Engineer: A leucine on one strand of the target sits against a cluster of hydrophobic side chains from our nanobody. The target is a general secretion pathway GspH domain-containing protein from Desulfohalobium retbaense.

Target sequence: MISSQGAELRSAVRSTRSHLMQARLEALKRYSTITFSLSQNGYNATNSDGNVLLFSKKFPRGVSAVVSSENEEFNFTPLGVVKNKNGRAKSFVFDVKNNKNDSVRMRISAAGNIKVMD

Starting nanobody: QVQLQESGGGLVQAGSSLRLACAATGSIFSDYYYGWYRQAPGKQRGMVAIIYDGGRTLYADSVKGRFTISRDNAKNTVYLQMNSLKPEDTATYYCHAFDPDYNLFSPDYPDYWGQGTQVTVSS

Computed backbone of the complex, before any changes:
């Protein structure tokens, strides 16, 4: 049975996946690194110089991402590899949750594949 | 229907500090994210700093460590503290209010700009 809070969680996950895909595609299309920055309350994406904001998103009330003590940043590079802030190719996993203990896990592989787990 | 008014610009020597203020009127201040942008002659307008809800900030690489954006919700005002100013910081500085769900490639989300304040840094 899907509650309204469960539907909001799934909608937020779909939007997040769409924005991750957008960031990846912009990195490939423009041959530039796009930095995706994820916090508990939402996310944004900027170009490599940080002088162009591509998008921002605020999660709906009651929806949040599980991040470490700080934000998570990862770079979609021009050749499709995803790198951490230290320049190392790396996969990223994070959860998006609601107030009802529902959560959905997302994975971005170092090759740039974006999956919703479960 | 957000109106933005910048203040605090001026002519200063390199190494000096300035504090810009952006007063927001006409709409609910807390409904928007705010940023400072700048444009030098012959250049495109570029992002300098953004402040989100919860105090999270974002800076262009060229200003990190020197500029600090902040907001005062009680005064409906956003500030840009600019330290260690350089001649290349010379520009018109604009306050920008935008929807939290902003997307550069989707023009349906409203955004608002101030008229700008001039900052000139001499060597």
């Amino acid at each position: 049975m899907i509650s309204s809070q469960g539907a909001e969680l799934r909608s937020a996950v779909r939007s997040t996946r769409s924005h991750l895909m957008q960031a990846r595609l912009e990195a490939l299309k423009r041959y530039s690194t796009i930095t995706f920055s994820l916090s508990q309350n939402g996310y944004n994406a900027t170009n490599s110089d940080g002088n162009v904001l591509l998008f921002s998103k605020k999660f709906p009330r009651g929806v949040s991402a599980v991040v470490s003590s700080e934000n998570e940043e990862f770079n979609f590079t021009p050749l499709g590899v995803v790198k951490n802030k230290n320049g190392r190719a790396k996969s990223f996993v994070f959860d998006v949750k609601n107030n009802k203990n529902d959560s959905v896990r997302m994975r971005i592989s170092a090759a740039g594949n974006i999956k919703v787990m479960d | 229907q957000v109106q933005l008014q910048e203040s605090g610009g001026g002519l200063v020597q390199a190494g000096s500090s300035l504090r810009l203020a952006c007063a927001a009127t006409g709409s609910i201040f807390s409904d928007y994210y705010y940023g400072w942008y700048r444009q030098a002659p012959g250049k495109q307008r570029g992002m300098v700093a953004i402040i989100y809800d919860g105090g999270r900030t974002l800076y262009a690489d060229s200003v990190k460590g020197r500029f600090t954006i902040s907001r005062d919700n009680a005064k409906n005002t956003v500030y840009l503290q600019m330290n260690s100013l350089k001649p290349e910081d010379t520009a018109t500085y604009y306050c920008h209010a935008f929807d939290p769900d902003y997307n550069l490639f989707s023009p349906d989300y409203p955004d608002y700009w101030g008229q700008g304040t001039q900052v000139t840094v001499s060597s």

Analyst: That is target Leu53, met by binder Ile50, Phe98 and Tyr102, numbering sequentially along each chain rather than by an antibody scheme. Every structure and binding effect we discuss is computed, not measured.

Engineer: Binder Tyr52 hydrogen-bonds to target Asn44, and binder Asp101 forms a salt bridge with target Lys57. What about tyrosine 52 to isoleucine with aspartate 101 to glutamine?

Analyst: That candidate scores far below its parent, the best design so far, and has no reliable pose. Losing the ring, the charge or both may be responsible.

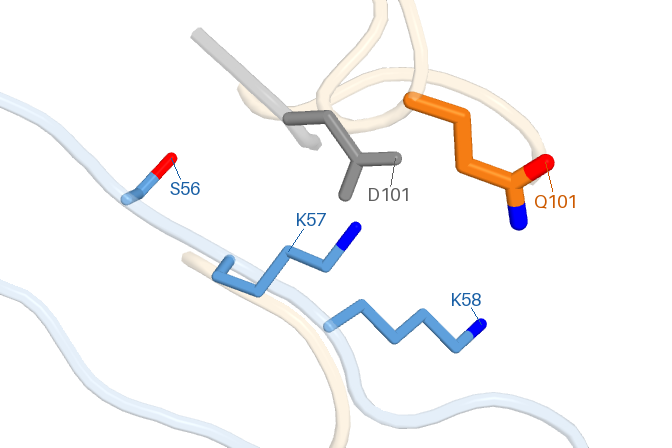
Aspartate 101 to glutamine, overlaid on the parent's pose, with the old side chain gray, the new orange, and target Ser56, Lys57 and Lys58 blue. Only one of the repeated predictions is pictured each time, with dashes for its possible hydrogen bonds; the description keeps to bonds found in a majority of the models.

Engineer: And tyrosine 52 to phenylalanine, leucine 58 to isoleucine and tyrosine 59 to tryptophan? Binder Leu58 grazes target Asn44 and Thr46, while binder Tyr59 has no lasting contact.

Analyst: Predicted affinity rises, and this becomes the parent. Binder Phe52 still rests against target Asn44, which now hydrogen-bonds to binder Arg56. The hydroxyl at 52 seems dispensable, though no single substitution can take the credit.

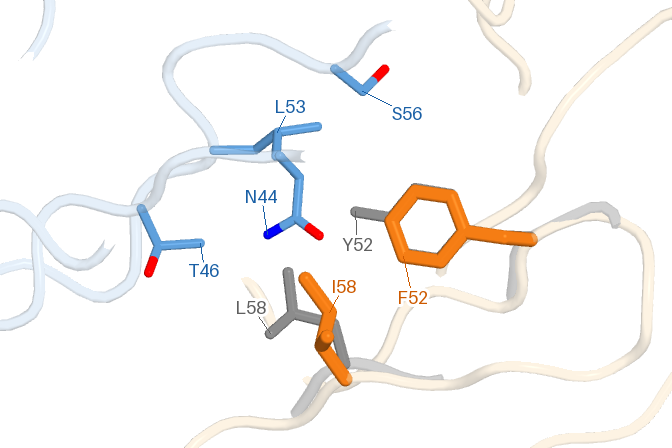
Tyrosine 52 to phenylalanine and leucine 58 to isoleucine, with target Asn44, Thr46, Leu53 and Ser56.

Engineer: In CDR3, what about tyrosine 102 to valine and asparagine 103 to isoleucine? The tyrosine covers target Leu53 and pairs backbones with Ser56; the asparagine hydrogen-bonds to target Gln22 and touches Phe55.

Analyst: It is a far poorer predicted binder, with no dependable placement. Both new residues are beta-branched and nonpolar, so they probably replace neither the ring's reach nor the amide's hydrogen bond.

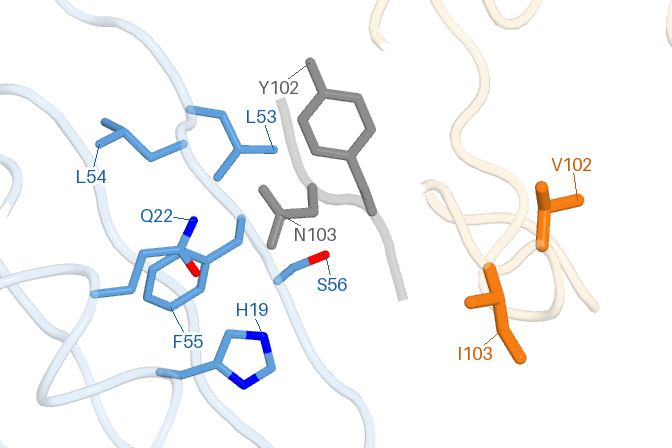
Tyrosine 102 to valine and asparagine 103 to isoleucine, overlaid on the parent's pose near target Gln22, Leu53 and Phe55.

Engineer: Suppose those two come with isoleucine 58 to leucine, reverting the residue that brushes target Asn44 and Thr46?

Analyst: Predicted affinity falls steeply, and the pose is again uncertain. The reversion evidently cannot compensate for the CDR3 pair.

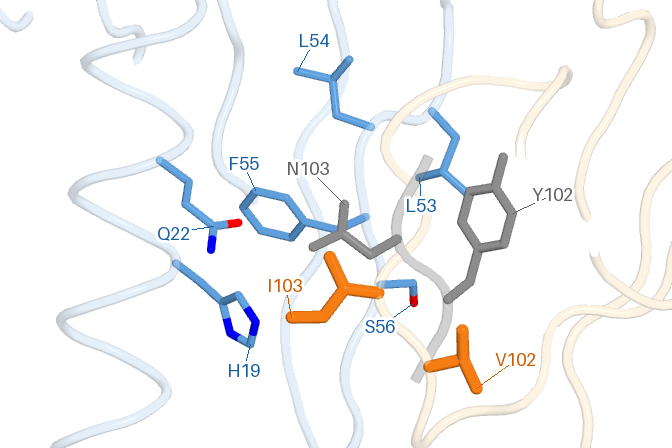
Tyrosine 102 to valine and asparagine 103 to isoleucine, with target Gln22, Leu53 and Phe55.

Engineer: How about aspartate 108 to asparagine and proline 110 to glutamate? Neither CDR3 residue consistently touches the target.

Analyst: The candidate scores above the parent and replaces it. Both positions stay off the interface, while binder Arg56 gains packing against target Asn71. The contacts don't clearly explain the gain.

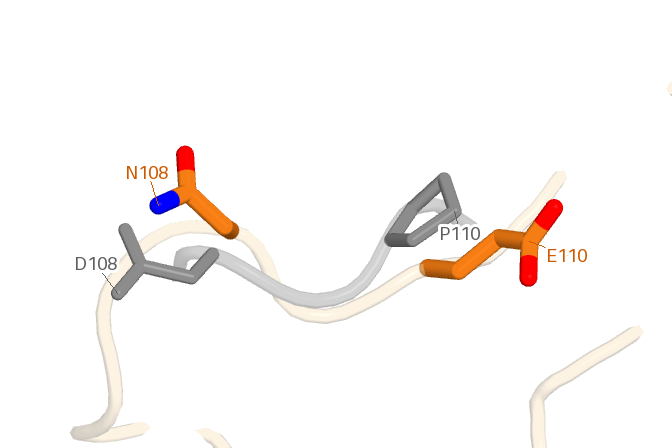
Aspartate 108 to asparagine and proline 110 to glutamate, with no target residue close enough to draw.

Engineer: Take tyrosine 33 to alanine, aspartate 101 to serine and leucine 104 to aspartate. The CDR1 tyrosine skims target Ser56 and Lys58, the aspartate pairs with target Lys57, and the leucine lies against target Leu54, their backbones hydrogen-bonded.

Analyst: That scores far below the parent, and no convincing pose emerges. Putting a charge against a leucine while removing a salt bridge is plausibly costly, but the effects can't be separated.

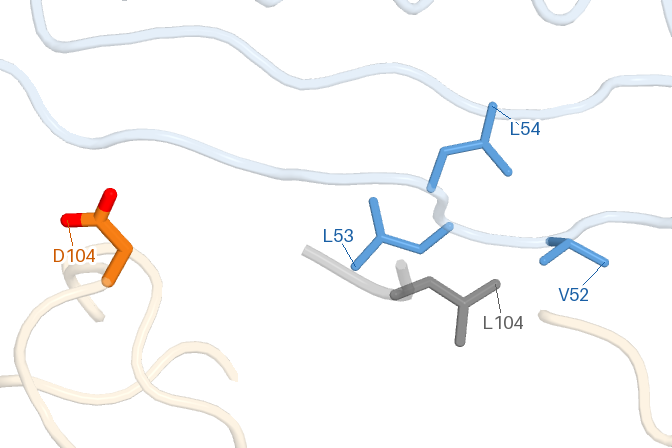
Leucine 104 to aspartate, overlaid on the parent's pose beside target Val52, Leu53 and Leu54.

Engineer: What of phenylalanine 98 to leucine, tyrosine 102 to isoleucine and phenylalanine 105 to tryptophan? The first two share target Leu53, and the third meets target Leu54 and the helix residues Gln22 and Glu26.

Analyst: Predicted affinity falls sharply, leaving no trustworthy pose. Removing two rings may uncover target Leu53, and tryptophan may crowd the helix.

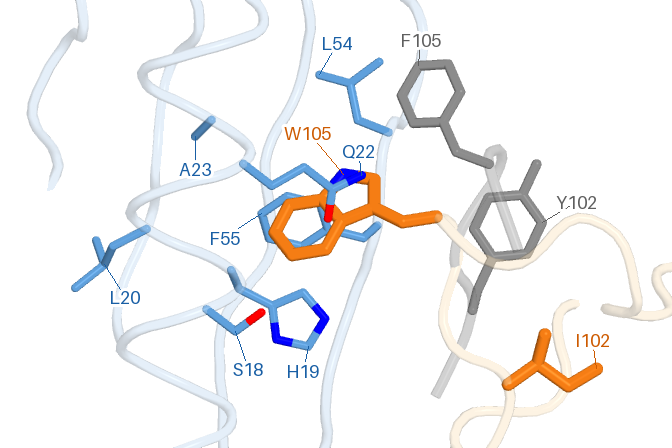
Tyrosine 102 to isoleucine and phenylalanine 105 to tryptophan, overlaid on the parent's pose near target His19, Gln22, Leu54 and Phe55.

Engineer: In CDR2, Arg56 hydrogen-bonds to target Ser37, Ser39, Asn44 and Asn71. What does arginine 56 to histidine do?

Analyst: It scores about level with the parent, which stays. Histidine keeps the bond to target Ser37 and the packing against Ser39 and Asn71. Arginine's other bonds may add little because water competes for them.

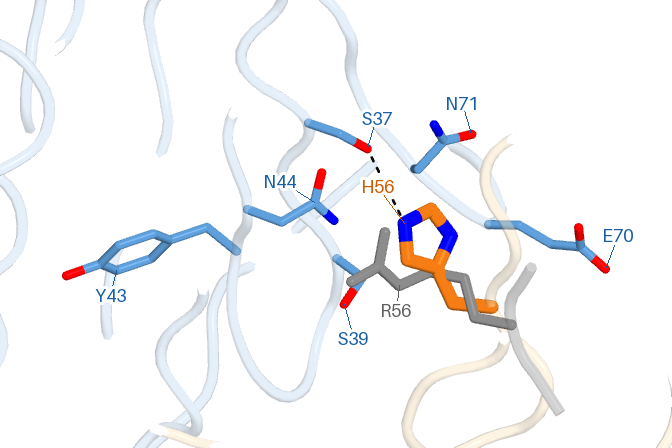
Arginine 56 to histidine, with target Ser37, Ser39, Asn44 and Asn71.

Engineer: And aspartate 53 to serine, where the aspartate forms a salt bridge with target Lys58?

Analyst: That is a poorer predicted binder. Serine hardly reaches the lysine, and binder Arg56 loses its bonds to target Ser39 and Asn44. As the substitution stands alone, it suggests that the charge pair matters.

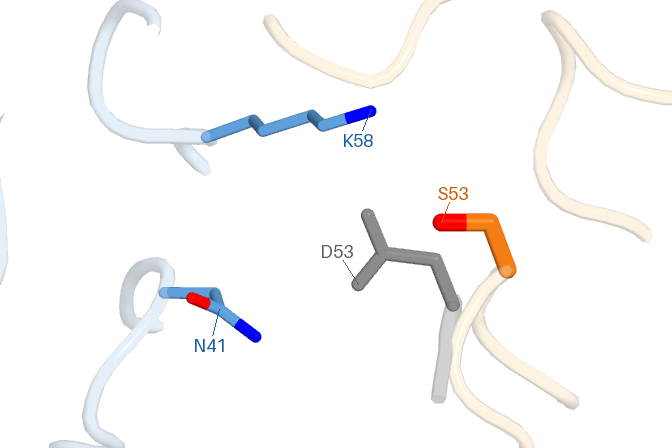
Aspartate 53 to serine, with target Asn41 and Lys58.

Engineer: Binder Asp99 only brushes target Ser56. What happens with aspartate 99 to proline?

Analyst: Predicted affinity rises, and the substitution is carried forward. Proline makes no persistent contact itself. Binder Tyr37 gains a hydrogen bond to the backbone of target Leu53, while binder Tyr102 loses packing against target Leu54. Proline restricts the backbone, so it may hold CDR3 in a suitable shape.

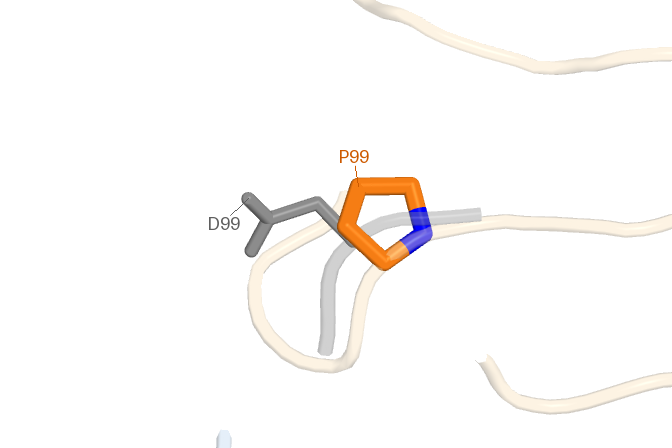
Aspartate 99 to proline, with no target residue near enough to show.

Engineer: What about isoleucine 50 to tyrosine with aspartate 53 to asparagine? The isoleucine presses on target Leu53, and the aspartate pairs with target Lys58.

Analyst: The candidate scores far below the parent. Tyrosine still meets the leucine, but asparagine only grazes the lysine, and binder Pro100 loses its backbone bonds to target Ser56 and Lys57. Extra bulk may displace CDR3, compounding the lost charge.

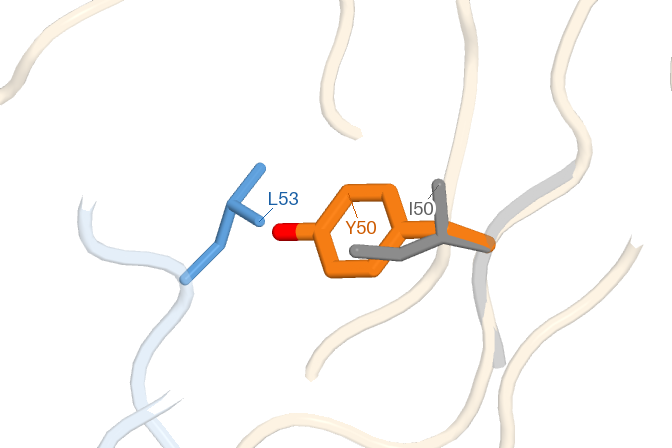
Isoleucine 50 to tyrosine, with target Leu53.

Engineer: And isoleucine 50 to phenylalanine with leucine 104 to histidine, changing partners of target Leu53 and Leu54 respectively?

Analyst: It is a much poorer predicted binder. Both positions keep their contacts, though binder Arg56 loses its hold on target Asn44 and Glu70 and its bond to Asn71. The rings may fit the leucines less well, but the local contacts don't show why.

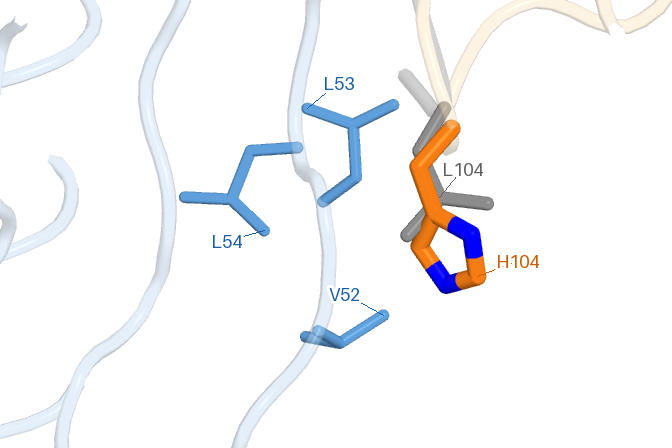
Leucine 104 to histidine, with target Val52, Leu53 and Leu54.

Engineer: Binder Phe98 lies against target Leu53. How does phenylalanine 98 to isoleucine fare alone?

Analyst: Predicted affinity falls a long way. Isoleucine scarcely reaches that leucine, binder Tyr37 loses its bond there, and binder Asp61 sits near the like-charged target Asp49. Hydrophobicity alone seems insufficient without the ring's reach.

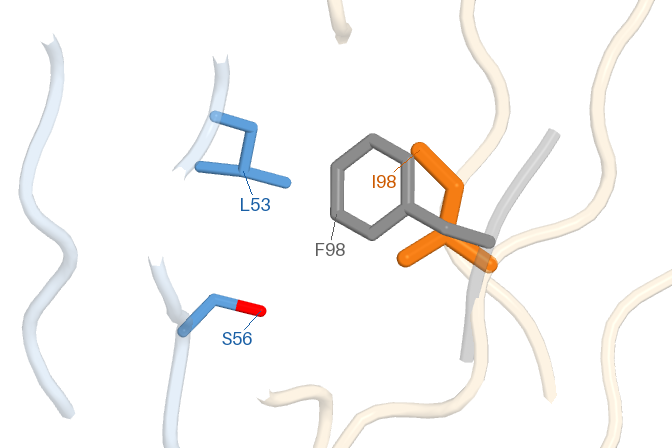
Phenylalanine 98 to isoleucine, with target Leu53 and Ser56.

Engineer: Consider isoleucine 58 to threonine and tyrosine 102 to threonine. The isoleucine skims the polar patch around target Asn44, and the tyrosine covers target Leu53.

Analyst: This scores below the parent. Binder Thr58 has no stable contact, and binder Thr102 keeps the backbone bond to target Ser56 but no longer covers Leu53. Lost packing is a likely cause, at either position.

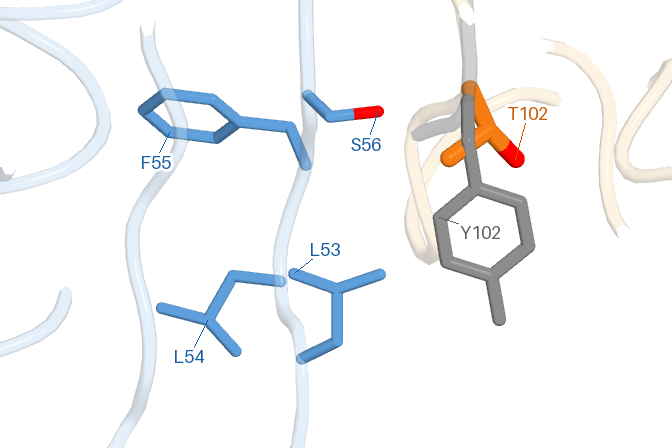
Tyrosine 102 to threonine, with target Leu53, Leu54, Phe55 and Ser56.

Engineer: What about phenylalanine 52 to leucine with tyrosine 102 to valine, replacing the rings on target Asn44 and Leu53?

Analyst: Predicted affinity falls heavily. Binder Leu52 only just reaches target Asn44, and binder Val102 retains only the backbone bond to target Ser56. Both smaller side chains probably leave gaps.

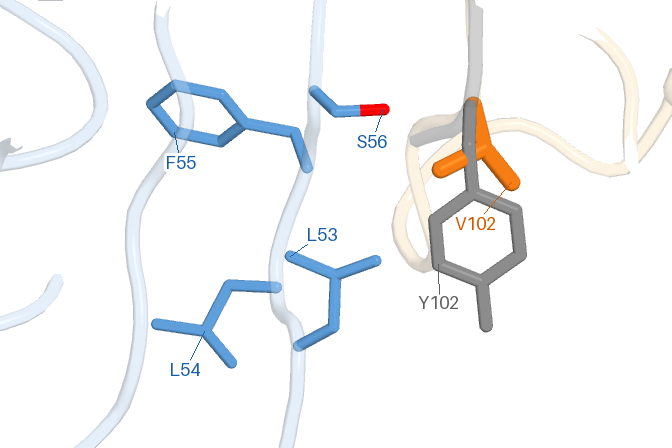
Tyrosine 102 to valine, with target Leu53, Leu54, Phe55 and Ser56.

Engineer: Which design comes out best overall?

Analyst: The one combining tyrosine 52 to phenylalanine, leucine 58 to isoleucine, tyrosine 59 to tryptophan, aspartate 99 to proline, aspartate 108 to asparagine and proline 110 to glutamate. It is a far better predicted binder than the start, with a confidently modelled interface.

Final sequence: QVQLQESGGGLVQAGSSLRLACAATGSIFSDYYYGWYRQAPGKQRGMVAIIFDGGRTIWADSVKGRFTISRDNAKNTVYLQMNSLKPEDTATYYCHAFPPDYNLFSPNYEDYWGQGTQVTVSS

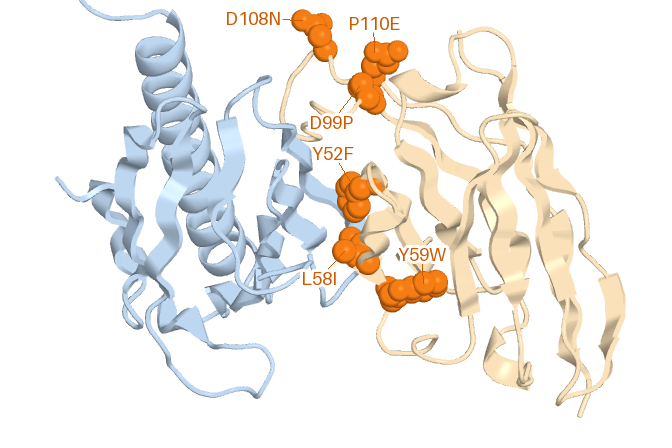
The final complex, with the target pale blue, the binder pale orange and side chains that differ from the start as orange spheres.

Engineer: So what does this target want from a binder?

Analyst: The predictions favor a CDR3 whose backbone, at Pro100, Tyr102 and Leu104, pairs with the target strand from Leu54 to Lys57. They favor surrounding target Leu53 with binder Ile50 and aromatic rings at 98 and 102. The evidence is cleanest for Phe98, since 50 and 102 change only alongside other positions.

They also favor an acid at binder 53 facing target Lys58, a ring at binder 52 against target Asn44, and proline at binder 99. Binder 56 accepts arginine or histidine. On weaker evidence from combined substitutions, keep binder Asp101 for target Lys57, binder Asn103 for target Gln22, and binder Leu104 and Phe105 for target Leu54.

Avoid shrinking the contacting rings, enlarging binder 50 or neutralizing the acids that face the lysines. The predicted gains come from preserving that core while adjusting residues at its edge or away from the target.